The target was a penicillinase repressor family protein from Cloacibacterium, possibly just one domain of it. Its site combined a helical surface, rich in leucine and phenylalanine and bordered by charged residues, with a short strand.

The target's sequence: MTSGEEQVMKIIWKLGPTYLKDIMLAFPEPKPHQNTVSTFLKNLVTKNYLKPASEGRIHKYEISVTQENYKKTLLKNFILNFYDNNPNALLVDLMNEGMVQLSMPEKEKEKDKKKKKKKKK

The starting design, a 64-residue minibinder: GEEEEEEEISRQVEYLFEMLTEFIYNAIGGNPDLSRFRVTIDEAGLRRKLRRYLRRRMRRRRRQ

The two are predicted to dock like this:
Amino acid sequence: MTSGEEQVMKIIWKLGPTYLKDIMLAFPEPKPHQNTVSTFLKNLVTKNYLKPASEGRIHKYEISVTQENYKKTLLKNFILNFYDNNPNALLVDLMNEGMVQLSMPEKEKEKDKKKKKKKKK
Amino acid sequence: GEEEEEEEISRQVEYLFEMLTEFIYNAIGGNPDLSRFRVTIDEAGLRRKLRRYLRRRMRRRRRQ
């Protein structure tokens, strides 16, 4: 998804299924020409981010890929490319680098379990 | 150009950061061996790691 296409998708994810005229109204300054936005929409349909619904007088663009699913795909590709599709390897790596740290909460629930192990055999 | 690439990278860093922090909290909270621990995340470090990944990915374009 190119930078211009991403701008269009952000607007549509915010508006919901919508029409070209509403996208143009919501575009921040400086606004691209309508033909440029129309080209972005065509590309987004080809890439399956949107579906056109052409029933009646006007074309409505419906959302095929939600923003949440797009974000999940970014994470999935990150794990695929760096961790060989192994999410546990990601977690272990982040812990080893100190980016994720676990600390014991104030409560002391663990102390009793060691009594069972002290029976020598 | 470069400016457009850096803007795209910054947007994707925030998306990945959001999803990755959610993934981390869910993975630890859903594991009975780990769920009793408090989780602390180095957010600046994590953002730097994501930015390096995305820059590397952008450069491997193809141009393919």

Every structure and outcome here was computed, and none was measured. Edited residues always belong to the binder, and the partners they touch belong to the target.

The first trial combined R11F, R38N and G45F. Arg11 had a hydrogen bond to Ser3 and a salt bridge to Glu6, Arg38 paired its backbone with Ser103, and Gly45 grazed Met99. Together, the edits were predicted to diminish binding. Phe11 lay against Glu6, Lys10 and Tyr70, Phe45 met Met99, and the backbone pairing survived. The added packing may not have repaid the loss of arginine's polar bonds.

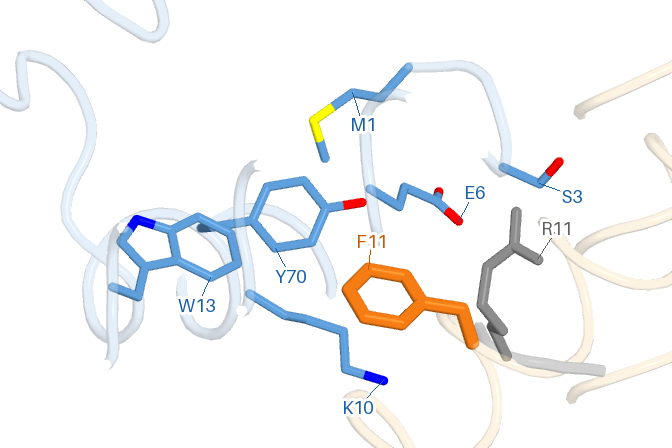
R11F near the target's Ser3, Glu6, Lys10 and Tyr70, with the old side chain gray, the new one orange and target residues blue. Only one of the repeated predictions is pictured each time, with dashes for its possible hydrogen bonds; the description keeps to bonds found in a majority of the models.

The second trial paired E4Q with L50I. Glu4 had brushed Ser3, and Leu50 had rested on Phe78. This variant was less likely to bind, by the model. Neither new residue kept a steady contact, and the binder's first helix lost its links to Leu90 through Leu20 and to Lys71 through Glu18, suggesting a wider shift in fit.

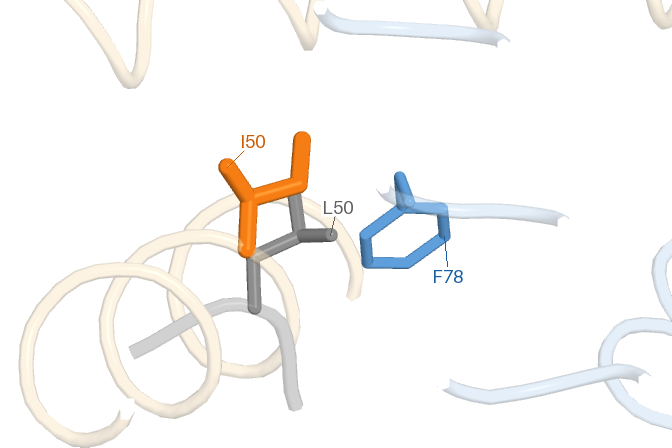
L50I beside the target's Phe78.

Next came L16Y, Y53N and R56V. Leu16 had nestled against Leu74 and Leu75, Tyr53 had touched Phe78 and Phe82 and hydrogen-bonded to Asn81, and Arg56 had skimmed Phe82. The set was expected to hurt. The binder could not be placed reliably, so crowding at position 16 and lost packing at 53 remained only possibilities.

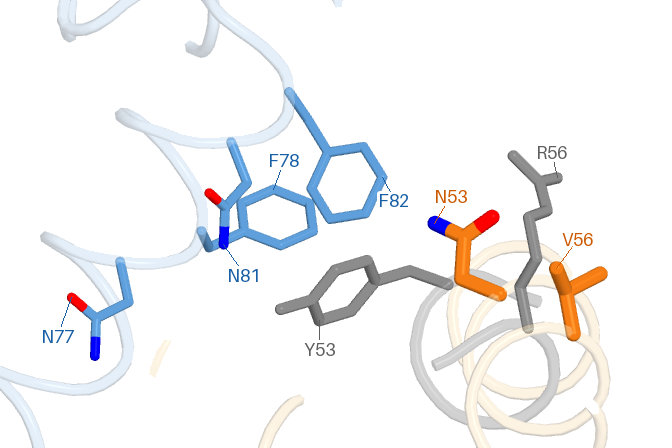
Y53N and R56V near the target's Phe78, Asn81 and Phe82.

In the fourth trial, L16F replaced that same leucine beside Leu74 and Leu75, while E18D shortened a glutamate bridged to Lys71. The pair was predicted to be deleterious, and the binder's position was uncertain. A rigid ring might fit poorly among the leucines, or aspartate might fall short of the lysine.

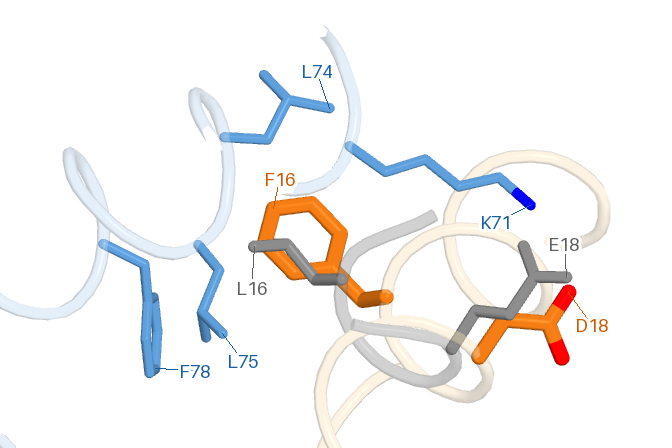
L16F and E18D with the target's Lys71, Leu74 and Leu75.

L16Y, L20P and L50Y followed. Leu16 had contacted Leu74 and Leu75, Leu20 had contacted Leu75, Leu90 and Leu94, and Leu50 had met Phe78. The combination was predicted to destabilize the complex severely, and no dependable arrangement emerged. Proline lacks the backbone hydrogen needed within a helix and may have distorted this one, though the tyrosines could also have contributed.

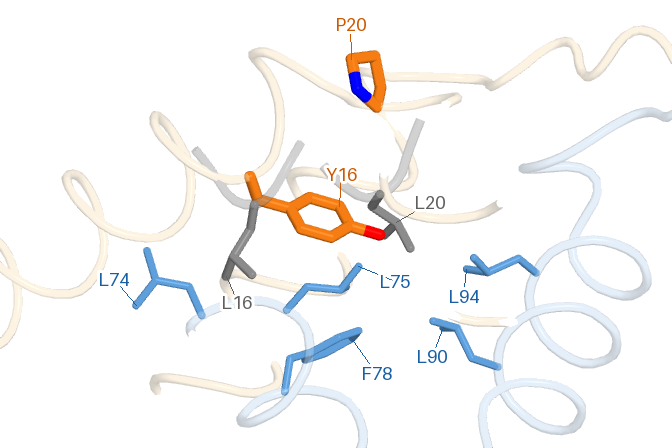
L16Y and L20P among the target's Leu74, Leu75, Leu90 and Leu94.

The sixth trial brought F23L, R38A and L50N. Phe23 had spanned Leu75, Pro87 and Leu90, Arg38 had its backbone bond to Ser103, and Leu50 lay on Phe78. The edits were predicted to diminish binding. Leu23 reached only Leu75, Ala38 kept the backbone bond, and Asn50 hardly met Phe78. Thinner hydrophobic coverage was a plausible cause.

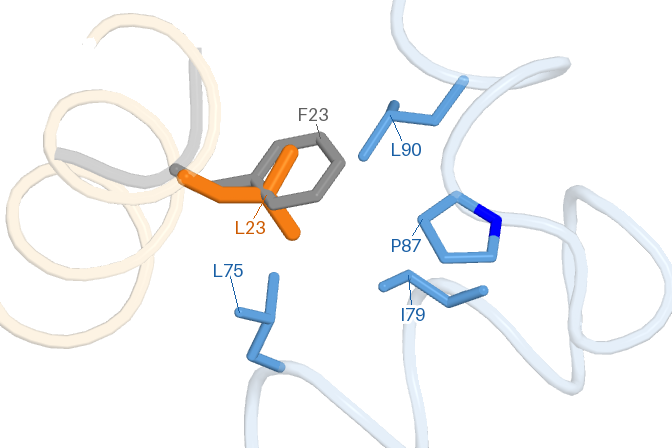
F23L with the target's Leu75, Pro87 and Leu90.

R36Y then altered a loop arginine that lightly touched Met104 and Pro105. The edit was predicted to be neutral. Tyr36 only brushed Pro105, so this position probably contributed little either way.

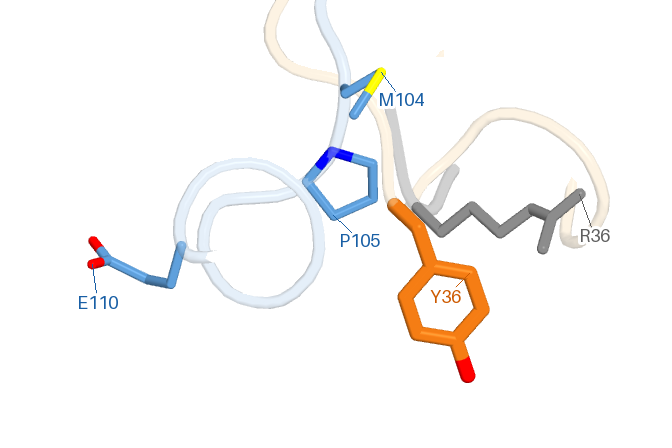
R36Y near the target's Met104 and Pro105.

Next door, F37Y added a hydroxyl to a ring lying against Leu102, Ser103 and Met104. The variant was about as likely to bind, by the model. Tyr37 retained Leu102 and Met104, so either ring seemed to serve.

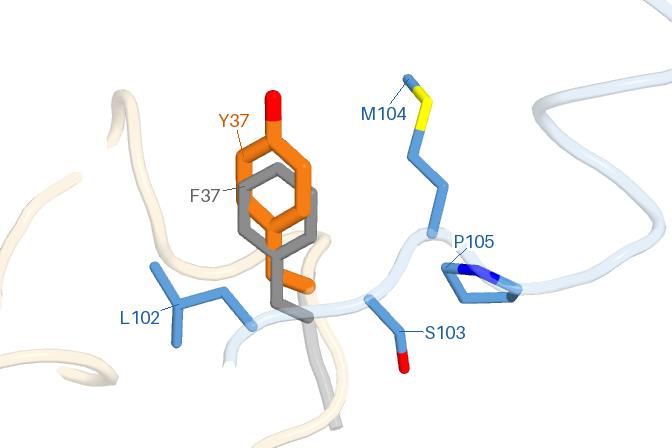
F37Y against the target's Leu102, Ser103 and Met104.

The ninth trial joined I24Y, V39M and R60S. Ile24 had sat among Leu91, Leu94 and Val100, Val39 had skirted the target's strand, and Arg60 had no lasting partner. These edits were expected to hurt, and the model could not settle on a placement. Larger side chains at 24 and 39 may have crowded the junction of helix and strand.

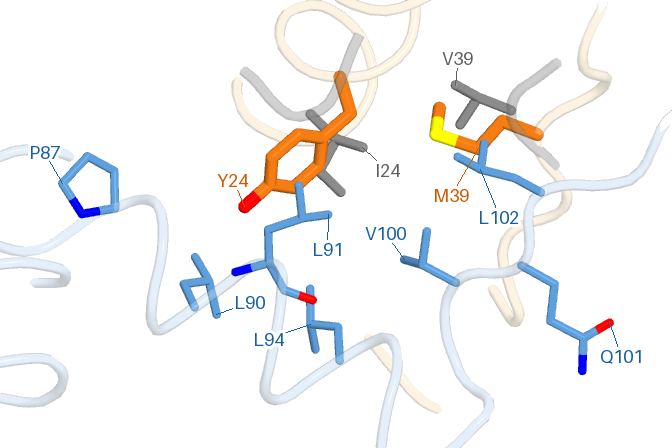
I24Y and V39M near the target's Leu91, Leu94, Val100 and Leu102.

Q12R changed a glutamine that leaned on Leu74. This edit was predicted to boost binding, and the variant became the current lead. Arg12 kept Leu74 and added a salt bridge to Glu6, while the binder's Arg36 found the target's Asp112. Arginine's long stem and charged tip may have suited a spot where hydrophobic surface met an acid.

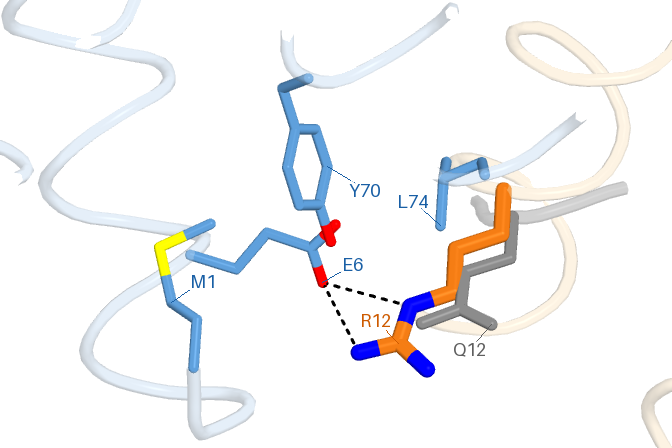
Q12R with the target's Met1, Glu6, Tyr70 and Leu74.

On that lead, L16E and I28N replaced the leucine against Leu74 and Leu75 and an isoleucine against Leu102. The variant was far less likely to bind, by the model, and had no trustworthy placement. Burying charged or polar groups against leucines would cost them their bonds to water, a likely explanation.

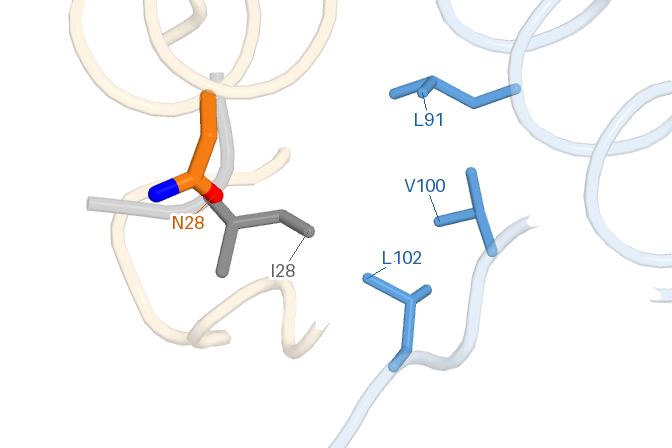
I28N near the target's Leu91, Val100 and Leu102.

The twelfth trial combined E18F, I28L and I41D. Glu18 had bridged to Lys71, Ile28 had touched Leu102, and Ile41 had grazed Met99. The set was predicted to be strongly deleterious, leaving the binding geometry unresolved. The salt bridge was necessarily gone, and aspartate, a poor strand former, may have unsettled the binder's strand.

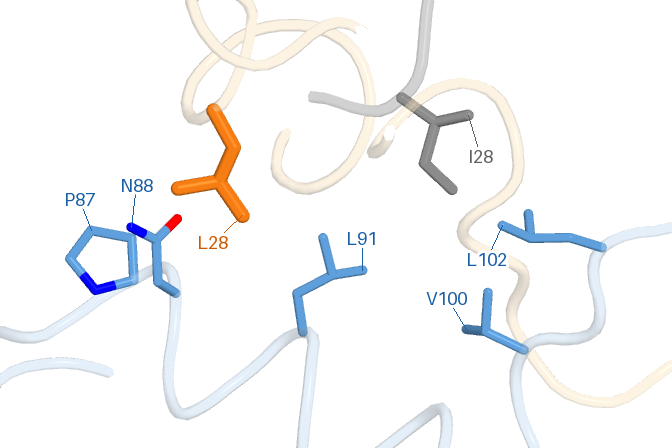
I28L, with the variant laid onto the earlier design's pose, near the target's Leu91, Val100 and Leu102.

Y53L and R57L came next. Tyr53 had covered Phe78 and Phe82, and Arg57 had just reached Asn81. The pair was predicted to leave binding about unchanged. Leu53 held both phenylalanines and Leu57 also met Phe82, suggesting that this patch did not require an aromatic partner.

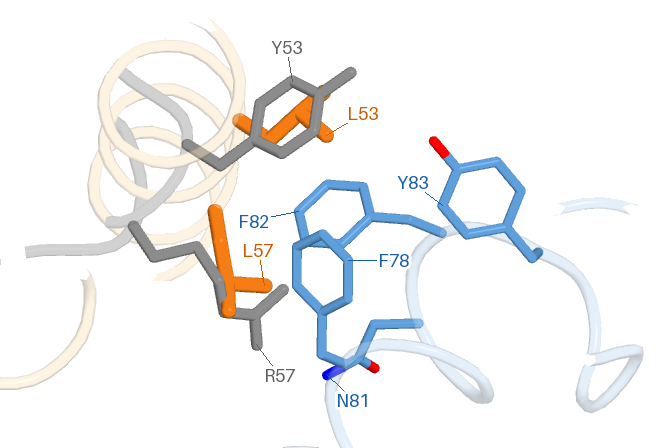
Y53L and R57L by the target's Phe78, Asn81 and Phe82.

The fourteenth trial made E7I, E8L and L20I. Glu7 had no regular partner, Glu8 touched Ser3 and sat near the like-charged Glu6, and Leu20 contacted Leu75 and Leu90. The edits were predicted to stabilize the complex, and all were carried into the current lead. Ile7 brushed Ser3, Leu8 lay against Ser3 and Glu6, and Ile20 added Phe78, as did the binder's Leu16. Relieved repulsion and fuller packing could both have helped.

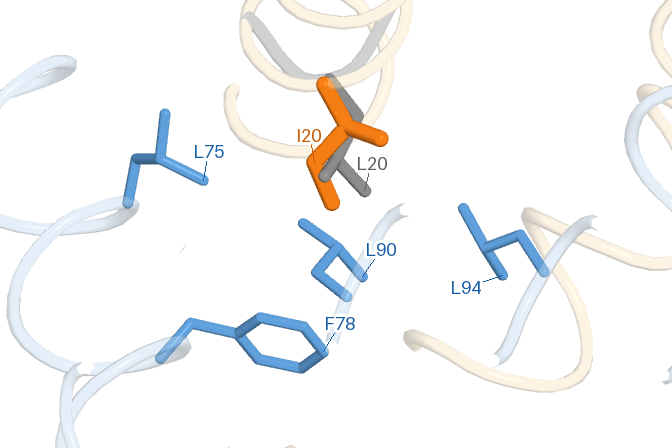
L20I with the target's Leu75, Phe78 and Leu90.

L50N was then tried alone, replacing the leucine on Phe78. It was predicted to be neutral. Asn50 scarcely touched the ring, while neighboring contacts rearranged and the binder's Lys49 gained a hydrogen bond to Tyr83. Leucine seemed dispensable here, at least in this lead, which made position 50 a doubtful explanation for the earlier setbacks.

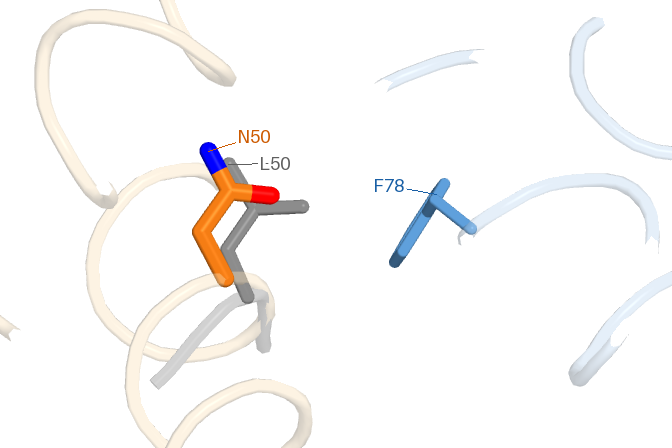
L50N beside the target's Phe78.

R12E reversed the charge of an arginine that now bridged to Glu6, hydrogen-bonded to Tyr70 and the Met1 backbone, and touched Leu74. The edit was expected neither to help nor to hurt. Glu12 retained only Leu74, though the binder's Arg36 regained Asp112 and its Tyr53 bonded to Tyr83. The contacts did not readily explain this tolerance, which cautioned against crediting the Q12R gain to the Glu6 bridge alone.

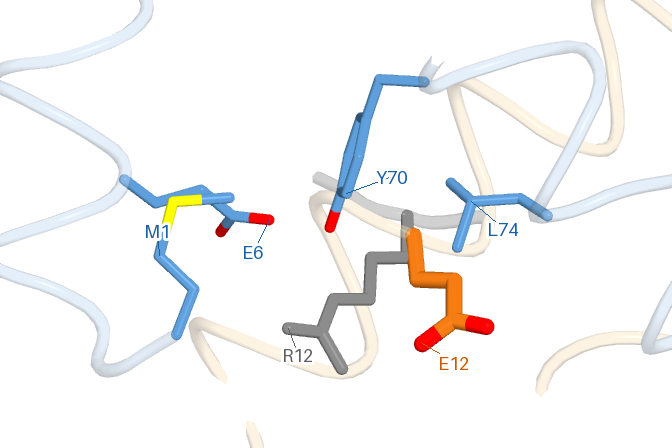
R12E with the target's Met1, Glu6, Tyr70 and Leu74.

The seventeenth trial combined I20L, I24F and F37W. Ile20 had touched Leu75, Phe78 and Leu90, Ile24 had met Leu91 and Val100, and Phe37 had lain along Leu102, Ser103 and Met104. They were predicted to diminish binding. Phe24 added Leu94 and Trp37 kept the same partners, but Leu20 held only Leu75, and the binder's Phe23 lost Pro87 and Leu90. Extra bulk may have nudged the helix out of place.

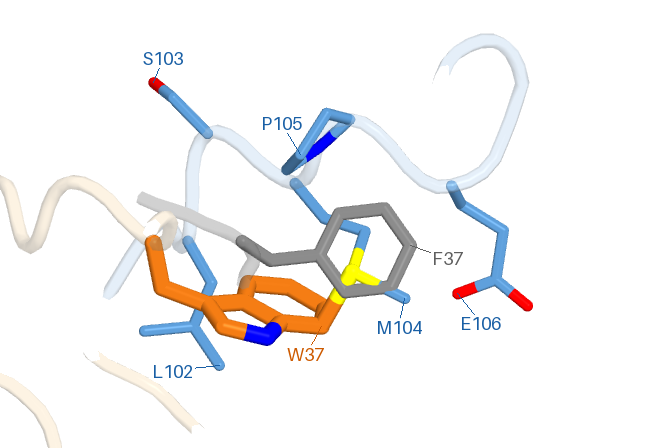
F37W against the target's Leu102, Ser103 and Met104.

E22R and Y53L followed. Glu22 had lacked a stable partner, and Tyr53 had rested on Phe78 and Phe82. The pair was predicted to be beneficial, and both edits were kept. Arg22 formed a salt bridge with Glu68 despite the nearby Lys71, Leu53 preserved both ring contacts, and the binder's Arg57 settled against Phe82. Since Y53L had appeared in a neutral pair, the new bridge was a tempting explanation, but it was never tested alone.

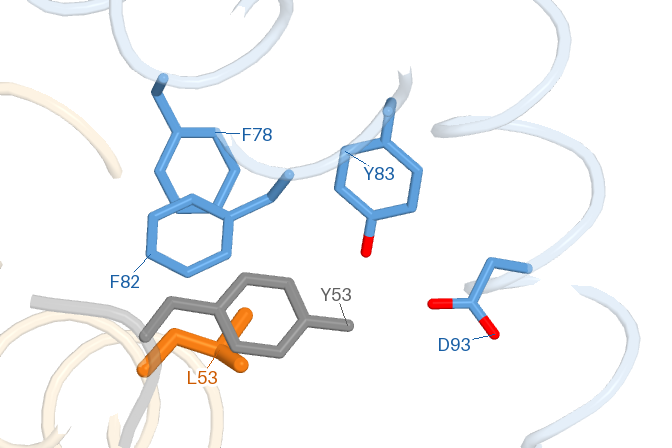
Y53L near the target's Phe78 and Phe82.

That variant was the best overall. Carrying E7I, E8L, Q12R, L20I, E22R and Y53L, it had a confidently modelled interface and was far more likely to bind than the start, by the model.

Its sequence: GEEEEEILISRRVEYLFEMITRFIYNAIGGNPDLSRFRVTIDEAGLRRKLRRLLRRRMRRRRRQ

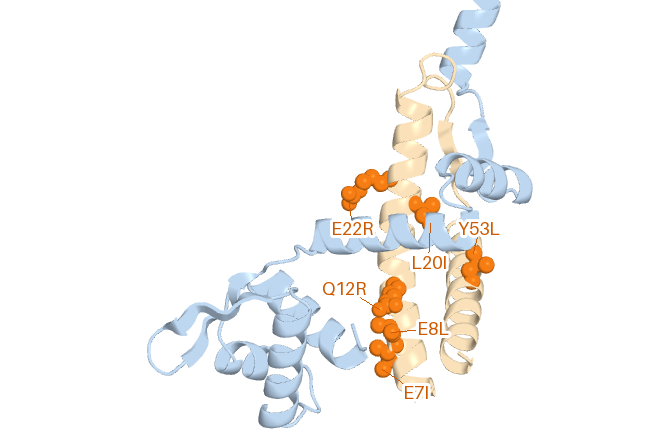
The whole final complex, with the target pale blue, the binder pale orange and side chains that differ from the start as orange spheres.

So what did this target want? The predictions favored a hydrophobic face on the binder's first helix, with Leu16 and Ile20 against the target's Leu75 and Phe78, Phe23 on Pro87 and Leu90, and Ile24 and Ile28 reaching toward Val100 and Leu102. Binder residues 38, 40 and 42 paired with the target's strand region through their backbones, with phenylalanine or tyrosine alongside at 37. Leucine or tyrosine at 53 covered the target's Phe78 and Phe82.

At the rim, the predictions favored designs with the binder's Arg11 facing Glu6, Glu18 facing Lys71, Arg22 facing Glu68, and Lys49 facing Asp93 and Glu97, plus an uncharged residue at 8. Arginine at 12 was preferred to glutamine, though glutamate later did about as well.

The predictions disfavored variants with rings at 16 or 24, polar groups at 16 and 28, a smaller side chain at 23, proline within the helix, or aspartate at 41. All of those changes came bundled with other edits, so each was a suspect rather than an established cause.